Nanobody edits against a molybdopterin synthase sulfur carrier subunit

Target, the Flavobacterium molybdopterin synthase sulfur carrier subunit: MEIKIIAFGSIAELTGKEITVQASDVDSLKVTLQELFPELADRKYAVAVNMKVVQENLELKQNDTVALMPPYSGG

Starting binder, a 123-residue nanobody: QLQLQESGPGLVKPSETLSLTCTVSGGSIEGTIIMWGWIRQPPGKGLEWIGDIFDDGLTFYNPSLENRVTISVDTSKNQFSLKLSSVTAADTAVYYCARRQLDLEKPEEEEVRGQGTLVTVSS

Predicted starting complex, target first:
């Protein structure tokens, strides 16, 4: 499945704001991102699918929108 | 108009738990991602991030504090809270709550921050 990802804040500095990856679920998406951007291994971020934060693995479908969100860092 | 207000005791004894509540009023949330956060500023120092929580309970904590901090949210009351255990004088600071709102169509982060409340850790 080809998945469009929108990244925010410090995550976007590593990946760019918009990227596309091949993934079938959230777990495989994270693995692919780490392979493409090794610096993500040491970064905390949340994943949202279709505007909903996910805490567990979720299958991804064509046309799903994925967001990568770093923690607050304004200090 | 969206407003955040910190509440809780301004004086906490060493070794006890600091407990604050943030009350949110004057706004609604549609089609956006909401993080509820706590930050603090010790006297004469810069801002320090404590943690964030999403409305579904997912948390991010500052690694230097994570063994002492718990953030919880009650979206039905538009409230979230901070508990910081085993406090020392180093935890004396002005504590702020904040709401960050992310929108996929407006990728800029929007932040609303409370006025802050001083918490002093002293015998």
């Amino acid at each position: 499945m080809e998945i469009k990802i929108i990244a925010f804040g410090s995550i976007a500095e590593l990946t760019g704001k918009e990227i596309t990856v091949q993934a079938s679920d959230v777990d495989s998406l994270k693995v692919t991102l780490q392979e493409l951007f090794p610096e993500l291994a040491d970064r905390k971020y949340a994943v949202a699918v279709n505007m909903k934060v996910v805490q567990e693995n979720l299958e991804l479908k064509q046309n799903d929108t994925v967001a990568l969100m770093p923690p607050y860092s304004g200090g | 108009q969206l407003q955040l207000q910190e509440s809780g005791p301004g004086l906490v004894k060493p070794s006890e738990t600091l407990s604050l509540t943030c009350t949110v009023s004057g706004g609604s949330i549609e089609g956006t991602i909401i993080m509820w956060g706590w930050i603090r500023q010790p006297p004469g120092k810069g801002l320090e991030w404590i943690g964030d929580i999403f409305d579904d309970g997912l948390t991010f904590y500052n690694p230097s504090l994570e063994n002492r901090v718990t953030i919880s949210v009650d979206t039905s009351k538009n409230q979230f809270s901070l508990k910081l255990s085993s406090v020392t004088a180093a935890d004396t600071a002005v504590y702020y709550c904040a709401r960050r709102q992310l929108d996929l169509e407006k990728p800029e982060e929007e932040e609303v921050r409370g006025q802050g409340t001083l918490v002093t850790v002293s015998s």

The site on the target took in strand residues such as Ile6, Phe8, Ala46, Ala67 and Met69, and loop residues including Lys17, Met51, Val53, Gln55 and Pro70 to Ser73. Every structure and binding outcome here was computed, and nothing was measured. Each mutant was compared with the parent, meaning the best design up to that point. Numbering runs sequentially along each chain, with no antibody scheme.

With I33L in CDR1 and D56T in CDR2, predicted binding stayed about level. Neither the starting binder nor this mutant settled into a reliable position on the target, so there were no contacts to compare.

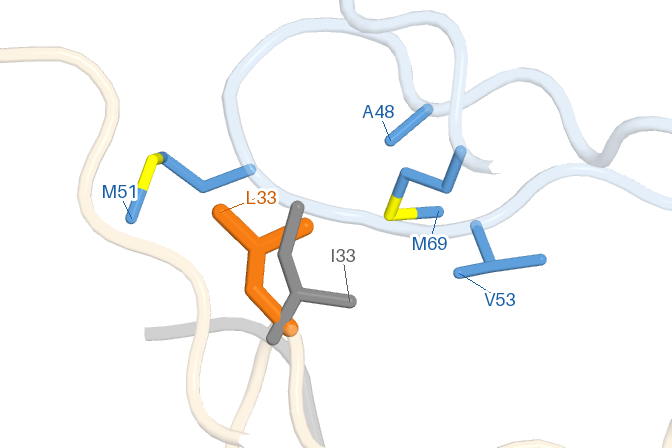
I33L near target Ala48, Met51, Val53 and Met69, with the old side chain gray, the new one orange and target residues blue. These views use one predicted model apiece and draw its polar contacts as dashes; the text counts only contacts that most of the models share.

Set against the parent, the D56W and Y61Q mutant was predicted to be inferior. These edits added one aromatic side chain to CDR2 and removed another, but the binder's placement remained too uncertain to explain the decline.

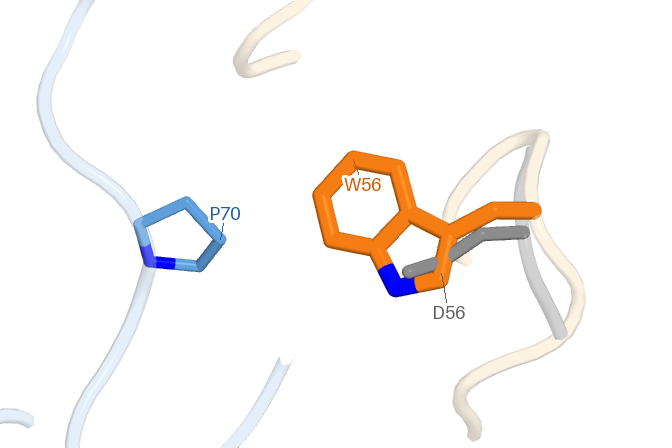
D56W near target Pro70, with the old binder laid onto the new pose.

For G31I with I33M, the modelled interface bound worse. Giving CDR1 a branched side chain at 31 and a more flexible one at 33 still produced no dependable docking.

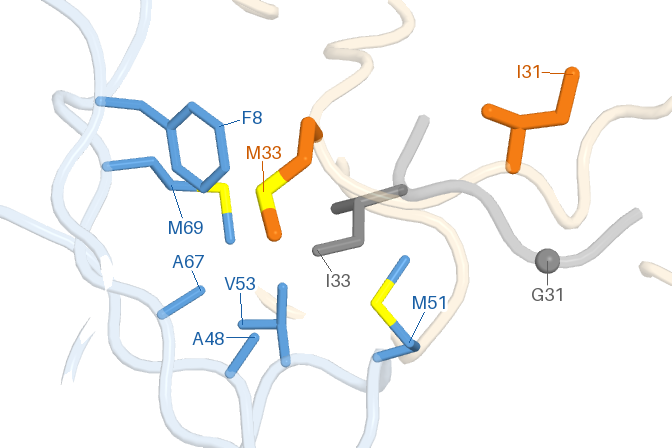
I33M and G31I near target Phe8, Ala48, Met51, Val53, Ala67 and Met69.

When L102F was made in CDR3, predicted recognition improved greatly. The binder now took up a well-defined position, with its Phe102 against target Phe8 and Met69. A flat aromatic ring probably covered this hydrophobic strand surface better than branched leucine could. This mutant became the parent.

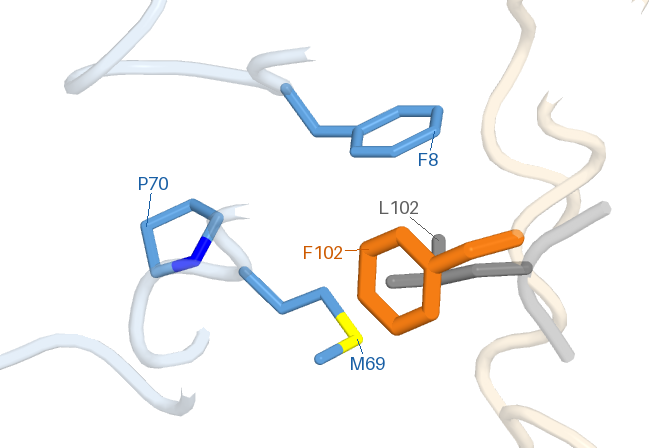
L102F beside target Phe8, Met69 and Pro70.

Making R100W in CDR3 left predicted binding about where it was. Binder Arg100 had hydrogen-bonded to the backbone of target Pro70 and rested on target Tyr72, whereas tryptophan kept only the packing. New contacts from binder Ile33, Met35 and Trp49 may have offset the lost bond. The parent kept arginine.

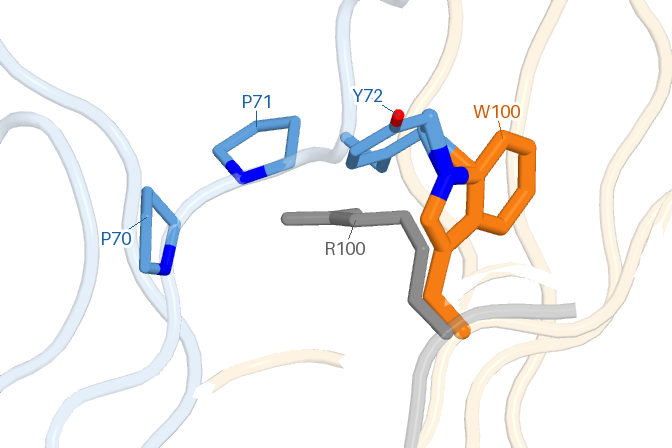
R100W beside target Pro70, Pro71 and Tyr72.

Compared with the parent, E111D had inferior predicted binding. In CDR3, Glu111 had hydrogen-bonded to target Tyr72 and lain against it, while aspartate, one carbon shorter, apparently could not reach. Binder Phe60 also lost touch with target Lys44, and gains elsewhere did not compensate.

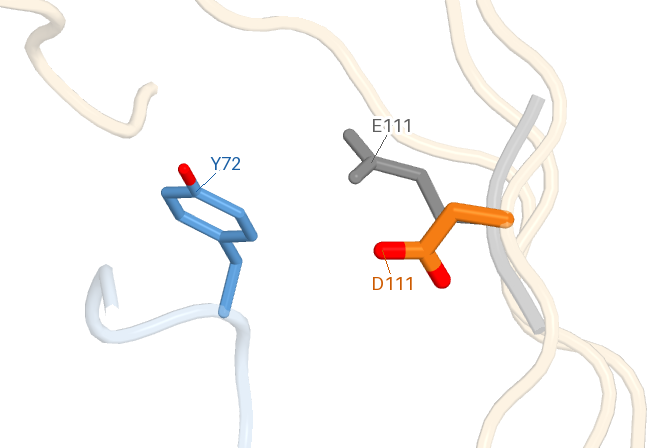
E111D beside target Tyr72.

For D56N with P107A, the interface was predicted to bind better. In CDR2, Asp56 had only grazed target Gln55. Neutral Asn56 packed against it, bonded to it through the binder's main chain, and hydrogen-bonded to the backbone of target Val53. In CDR3, Ala107 kept proline's contact with target Lys17 but gave up target Ile6 and Phe8. The new hydrogen bonds were a plausible source of the gain, though neither edit was tested alone. Both were carried forward.

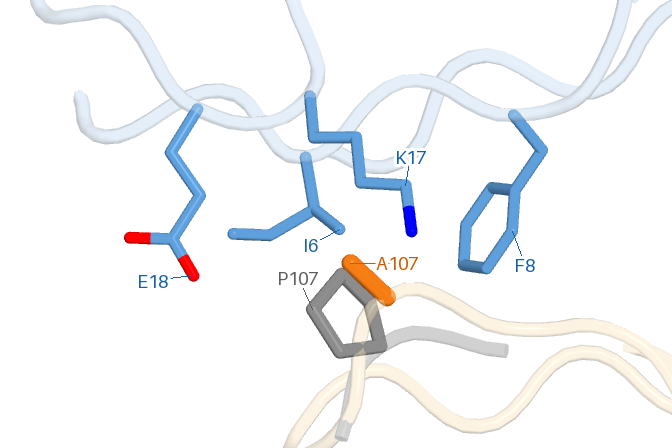
P107A near target Ile6, Phe8, Lys17 and Glu18.

Once E108I was made in CDR3, predicted recognition deteriorated. Glutamate had brushed target Phe8 and Lys17, and isoleucine brushed only the former. Removing a negative charge near the lysine may have hurt, as may the loss of packing between binder Phe60 and target Pro71.

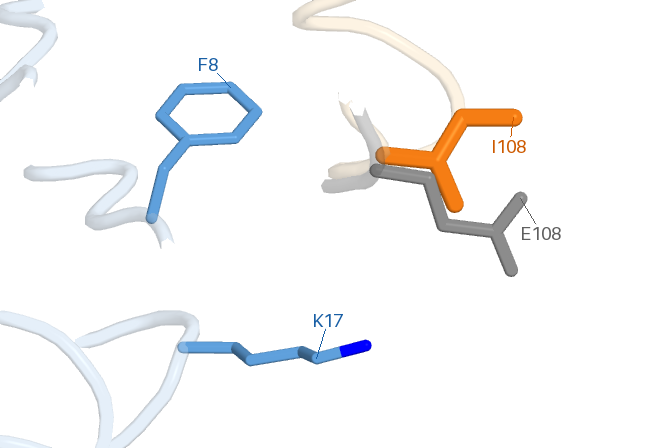
E108I near target Phe8 and Lys17.

With D52A in CDR2 and D103L in CDR3, predicted binding went up. Ala52 lost aspartate's faint contact with target Pro71 and Tyr72, and binder position 103 still only skimmed target Phe8. The gains lay elsewhere: binder Arg100 bonded to the backbone of target Pro71 and met target Ser73, while binder Glu109 settled on target Phe8. Shedding acidic groups may have helped the loops seat themselves. Both edits entered the parent.

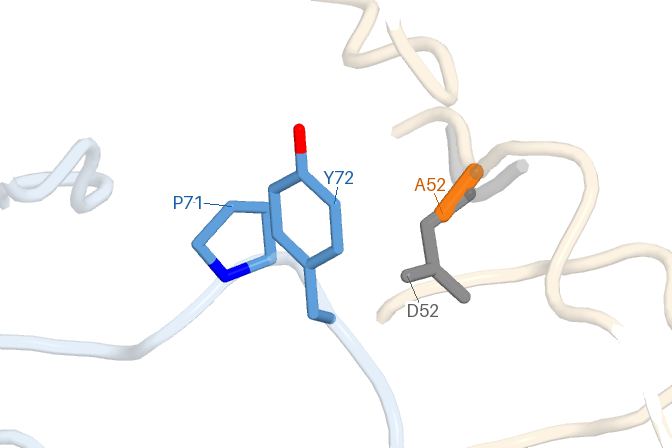
D52A near target Pro71 and Tyr72.

Against the parent, the I33Y and F102W mutant was computed to be far inferior. Both larger side chains kept the old contacts and added more, Tyr33 with target Ala67 and the Met51 backbone, Trp102 with target Pro70. However, binder Arg100 lost its bonds to the target backbone at Pro70 and Pro71, and binder Leu104 left target Met51. The added bulk probably displaced neighbouring parts of the interface.

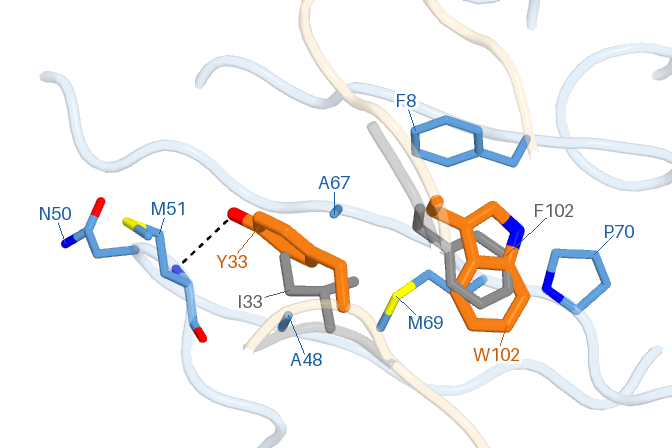
I33Y and F102W among target Phe8, Ala48, Met51, Ala67, Met69 and Pro70.

For W36D in CDR1 with K106I in CDR3, the modelled interface bound better. Binder position 36 had no lasting target contact before or after, and position 106 stayed at the fringe of target Lys17. Binder Glu108 gained a salt bridge to that lysine, perhaps because a nearby positive charge had gone, and binder Asn56 packed against target Val53. The edits were never separated, and both were kept.

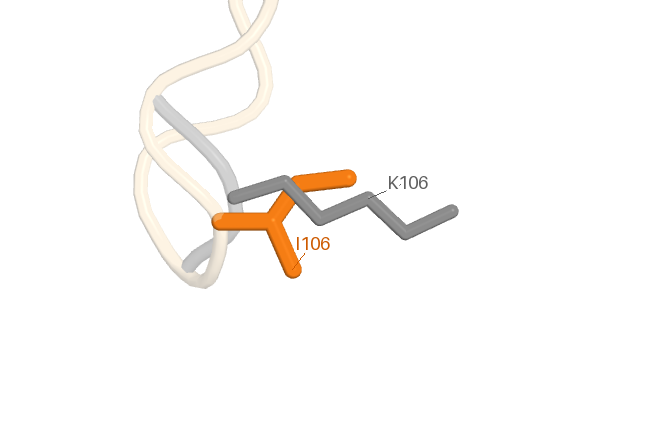
K106I, with no target residue close enough to draw.

After G31I and E109Q, predicted recognition continued essentially unaltered. Binder Ile31, like glycine, hardly reached target Met51. In CDR3, Gln109 turned a glancing contact with target Phe8 into packing, but binder Arg100 lost its bond to target Pro71, possibly an even trade. The parent stood.

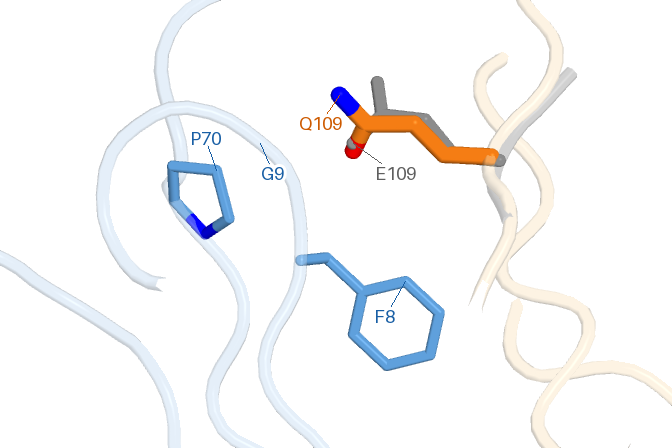
E109Q near target Phe8, Gly9 and Pro70.

Making R100E and F102N sent predicted binding sharply down, and the binder could no longer be placed reliably. Its Arg100 had bonded to the target backbone from Pro70 to Tyr72, and glutamate cannot donate such bonds. Small, polar asparagine was likewise a poor substitute for a ring on target Phe8 and Met69. Either loss could have contributed.

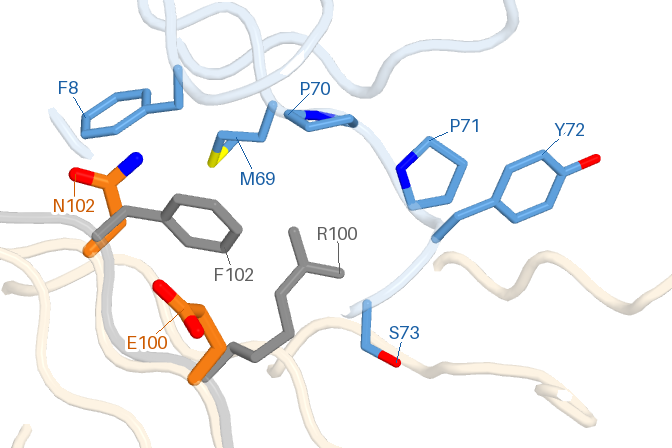
R100E and F102N laid onto the earlier design's pose, near target Phe8, Met69 and Pro70 to Ser73.

Set beside the parent, G31N was indistinguishable in predicted binding and was not kept. This CDR1 position remained marginal to target Met51. Binder Phe60, Arg100 and Leu104 lost some contact without evident cost.

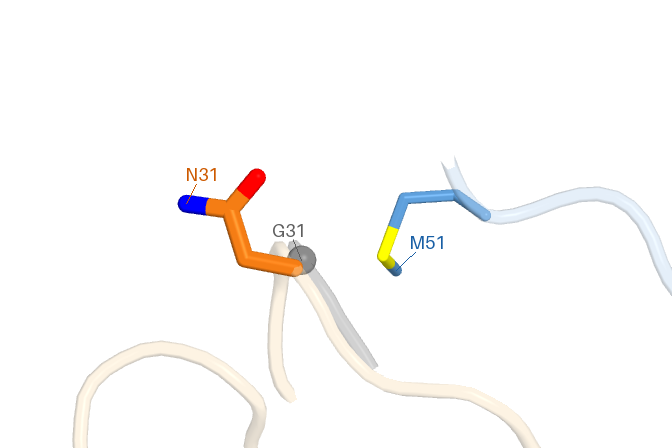
G31N near target Met51.

For F54L with F102S, the interface was predicted to bind far worse. In CDR2, Phe54 had covered target Ala46, Val53 and Met69, but leucine reached only the valine. Binder Ser102 kept target Phe8 and lost Met69. Removing both rings from that methionine probably undermined the hydrophobic centre, and binder Asn56 and Arg100 lost hydrogen bonds as well.

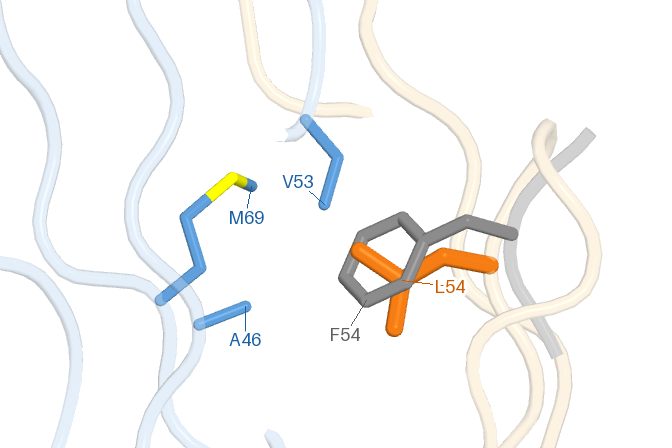
F54L beside target Ala46, Val53 and Met69.

When E111M was made, predicted recognition was much the same, and the parent was retained. By now binder Glu111 only grazed target Ser73, and methionine made no stable contact. The earlier bond to target Tyr72 was already gone, which may explain the difference from E111D.

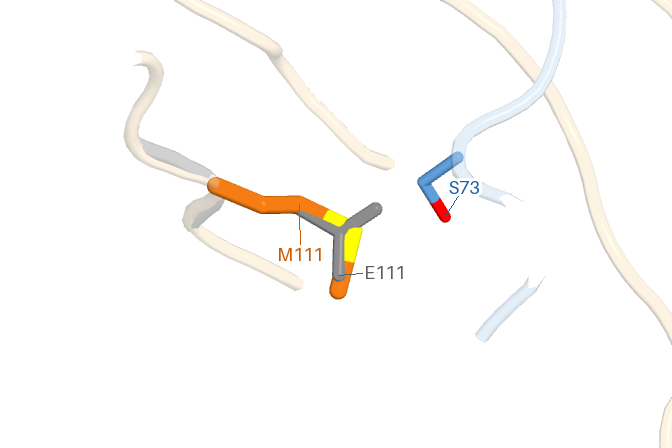
E111M near target Ser73.

With A52D and Q101L, predicted binding stayed put, and neither edit was adopted. The restored binder Asp52 bonded to the backbone of target Tyr72 while binder Arg100 lost its own bond there, suggesting an exchange. CDR3 position 101 made no steady contact with either side chain.

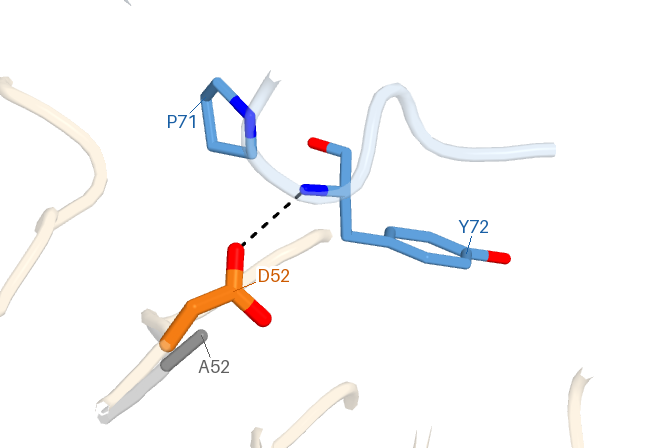
A52D near target Pro71 and Tyr72.

The G31N and E105L mutant was computed to be on a par with the parent, which stayed in place. Binder position 31 again only skirted target Met51, and CDR3 position 105 did not engage the target as glutamate or leucine.

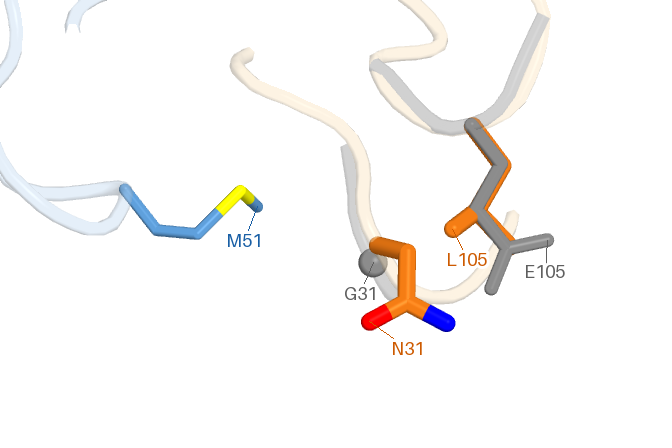
G31N and E105L, shown with target Met51.

For N56D with L104F, the modelled interface bound far worse. Binder Asp56 still hydrogen-bonded to target Gln55 but no longer packed against it or bonded to the target Val53 backbone, plausibly because it lacked asparagine's amide donor. In CDR3, Phe104 kept leucine's contacts with target Phe8, Met51 and Ala67 and added target Ile6. The decline could not be assigned to either edit alone.

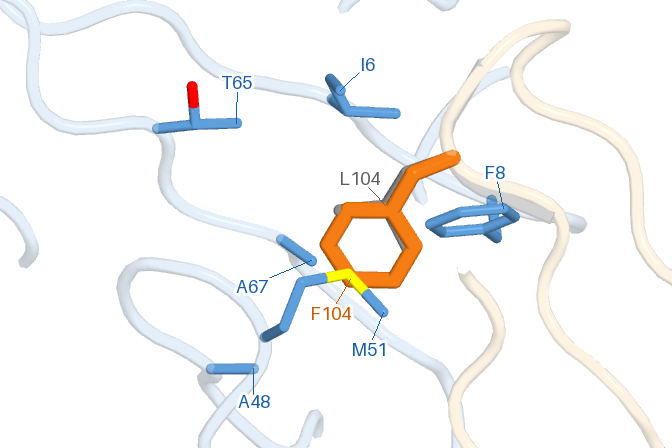
L104F among target Ile6, Phe8, Ala48, Met51, Thr65 and Ala67.

The best design overall carried W36D, D52A, D56N, L102F, D103L, K106I and P107A. Its interface was modelled with confidence, and it was predicted to bind far better than the start.

Final binder: QLQLQESGPGLVKPSETLSLTCTVSGGSIEGTIIMDGWIRQPPGKGLEWIGAIFDNGLTFYNPSLENRVTISVDTSKNQFSLKLSSVTAADTAVYYCARRQFLLEIAEEEEVRGQGTLVTVSS

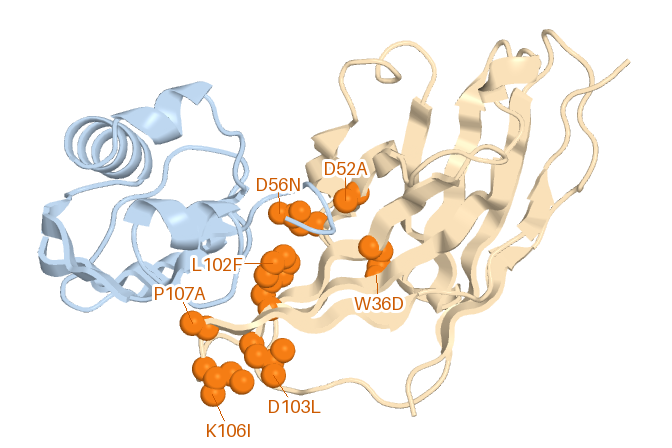
The final complex, with the target pale blue, the binder pale orange and side chains that differ from the start as orange spheres.

The predictions favored a hydrophobic centre over target Phe8 and Met69. Phenylalanine at binder position 102 was the only gain traced to a single edit, and binder Phe54, Ile33 and Leu104 filled out that patch. Around it, they favored hydrogen-bond donors facing the target backbone: binder Asn56 at target Val53, and binder Arg100 along target Pro70 to Tyr72, although tryptophan was tolerated at 100 in an earlier parent. Binder Met35, Phe60 and framework Trp49 enclosed target Pro71, and an acid at binder position 108 suited target Lys17.

The predictions argued against small or polar replacements in the centre, extra bulk at binder positions 33, 102 and 104, and acids at 56 and 100, though all of that evidence came from paired edits. Changes at the fringe, such as binder positions 31 and 105, offered little, and larger side chains that touched more of the target did not guarantee better predicted binding.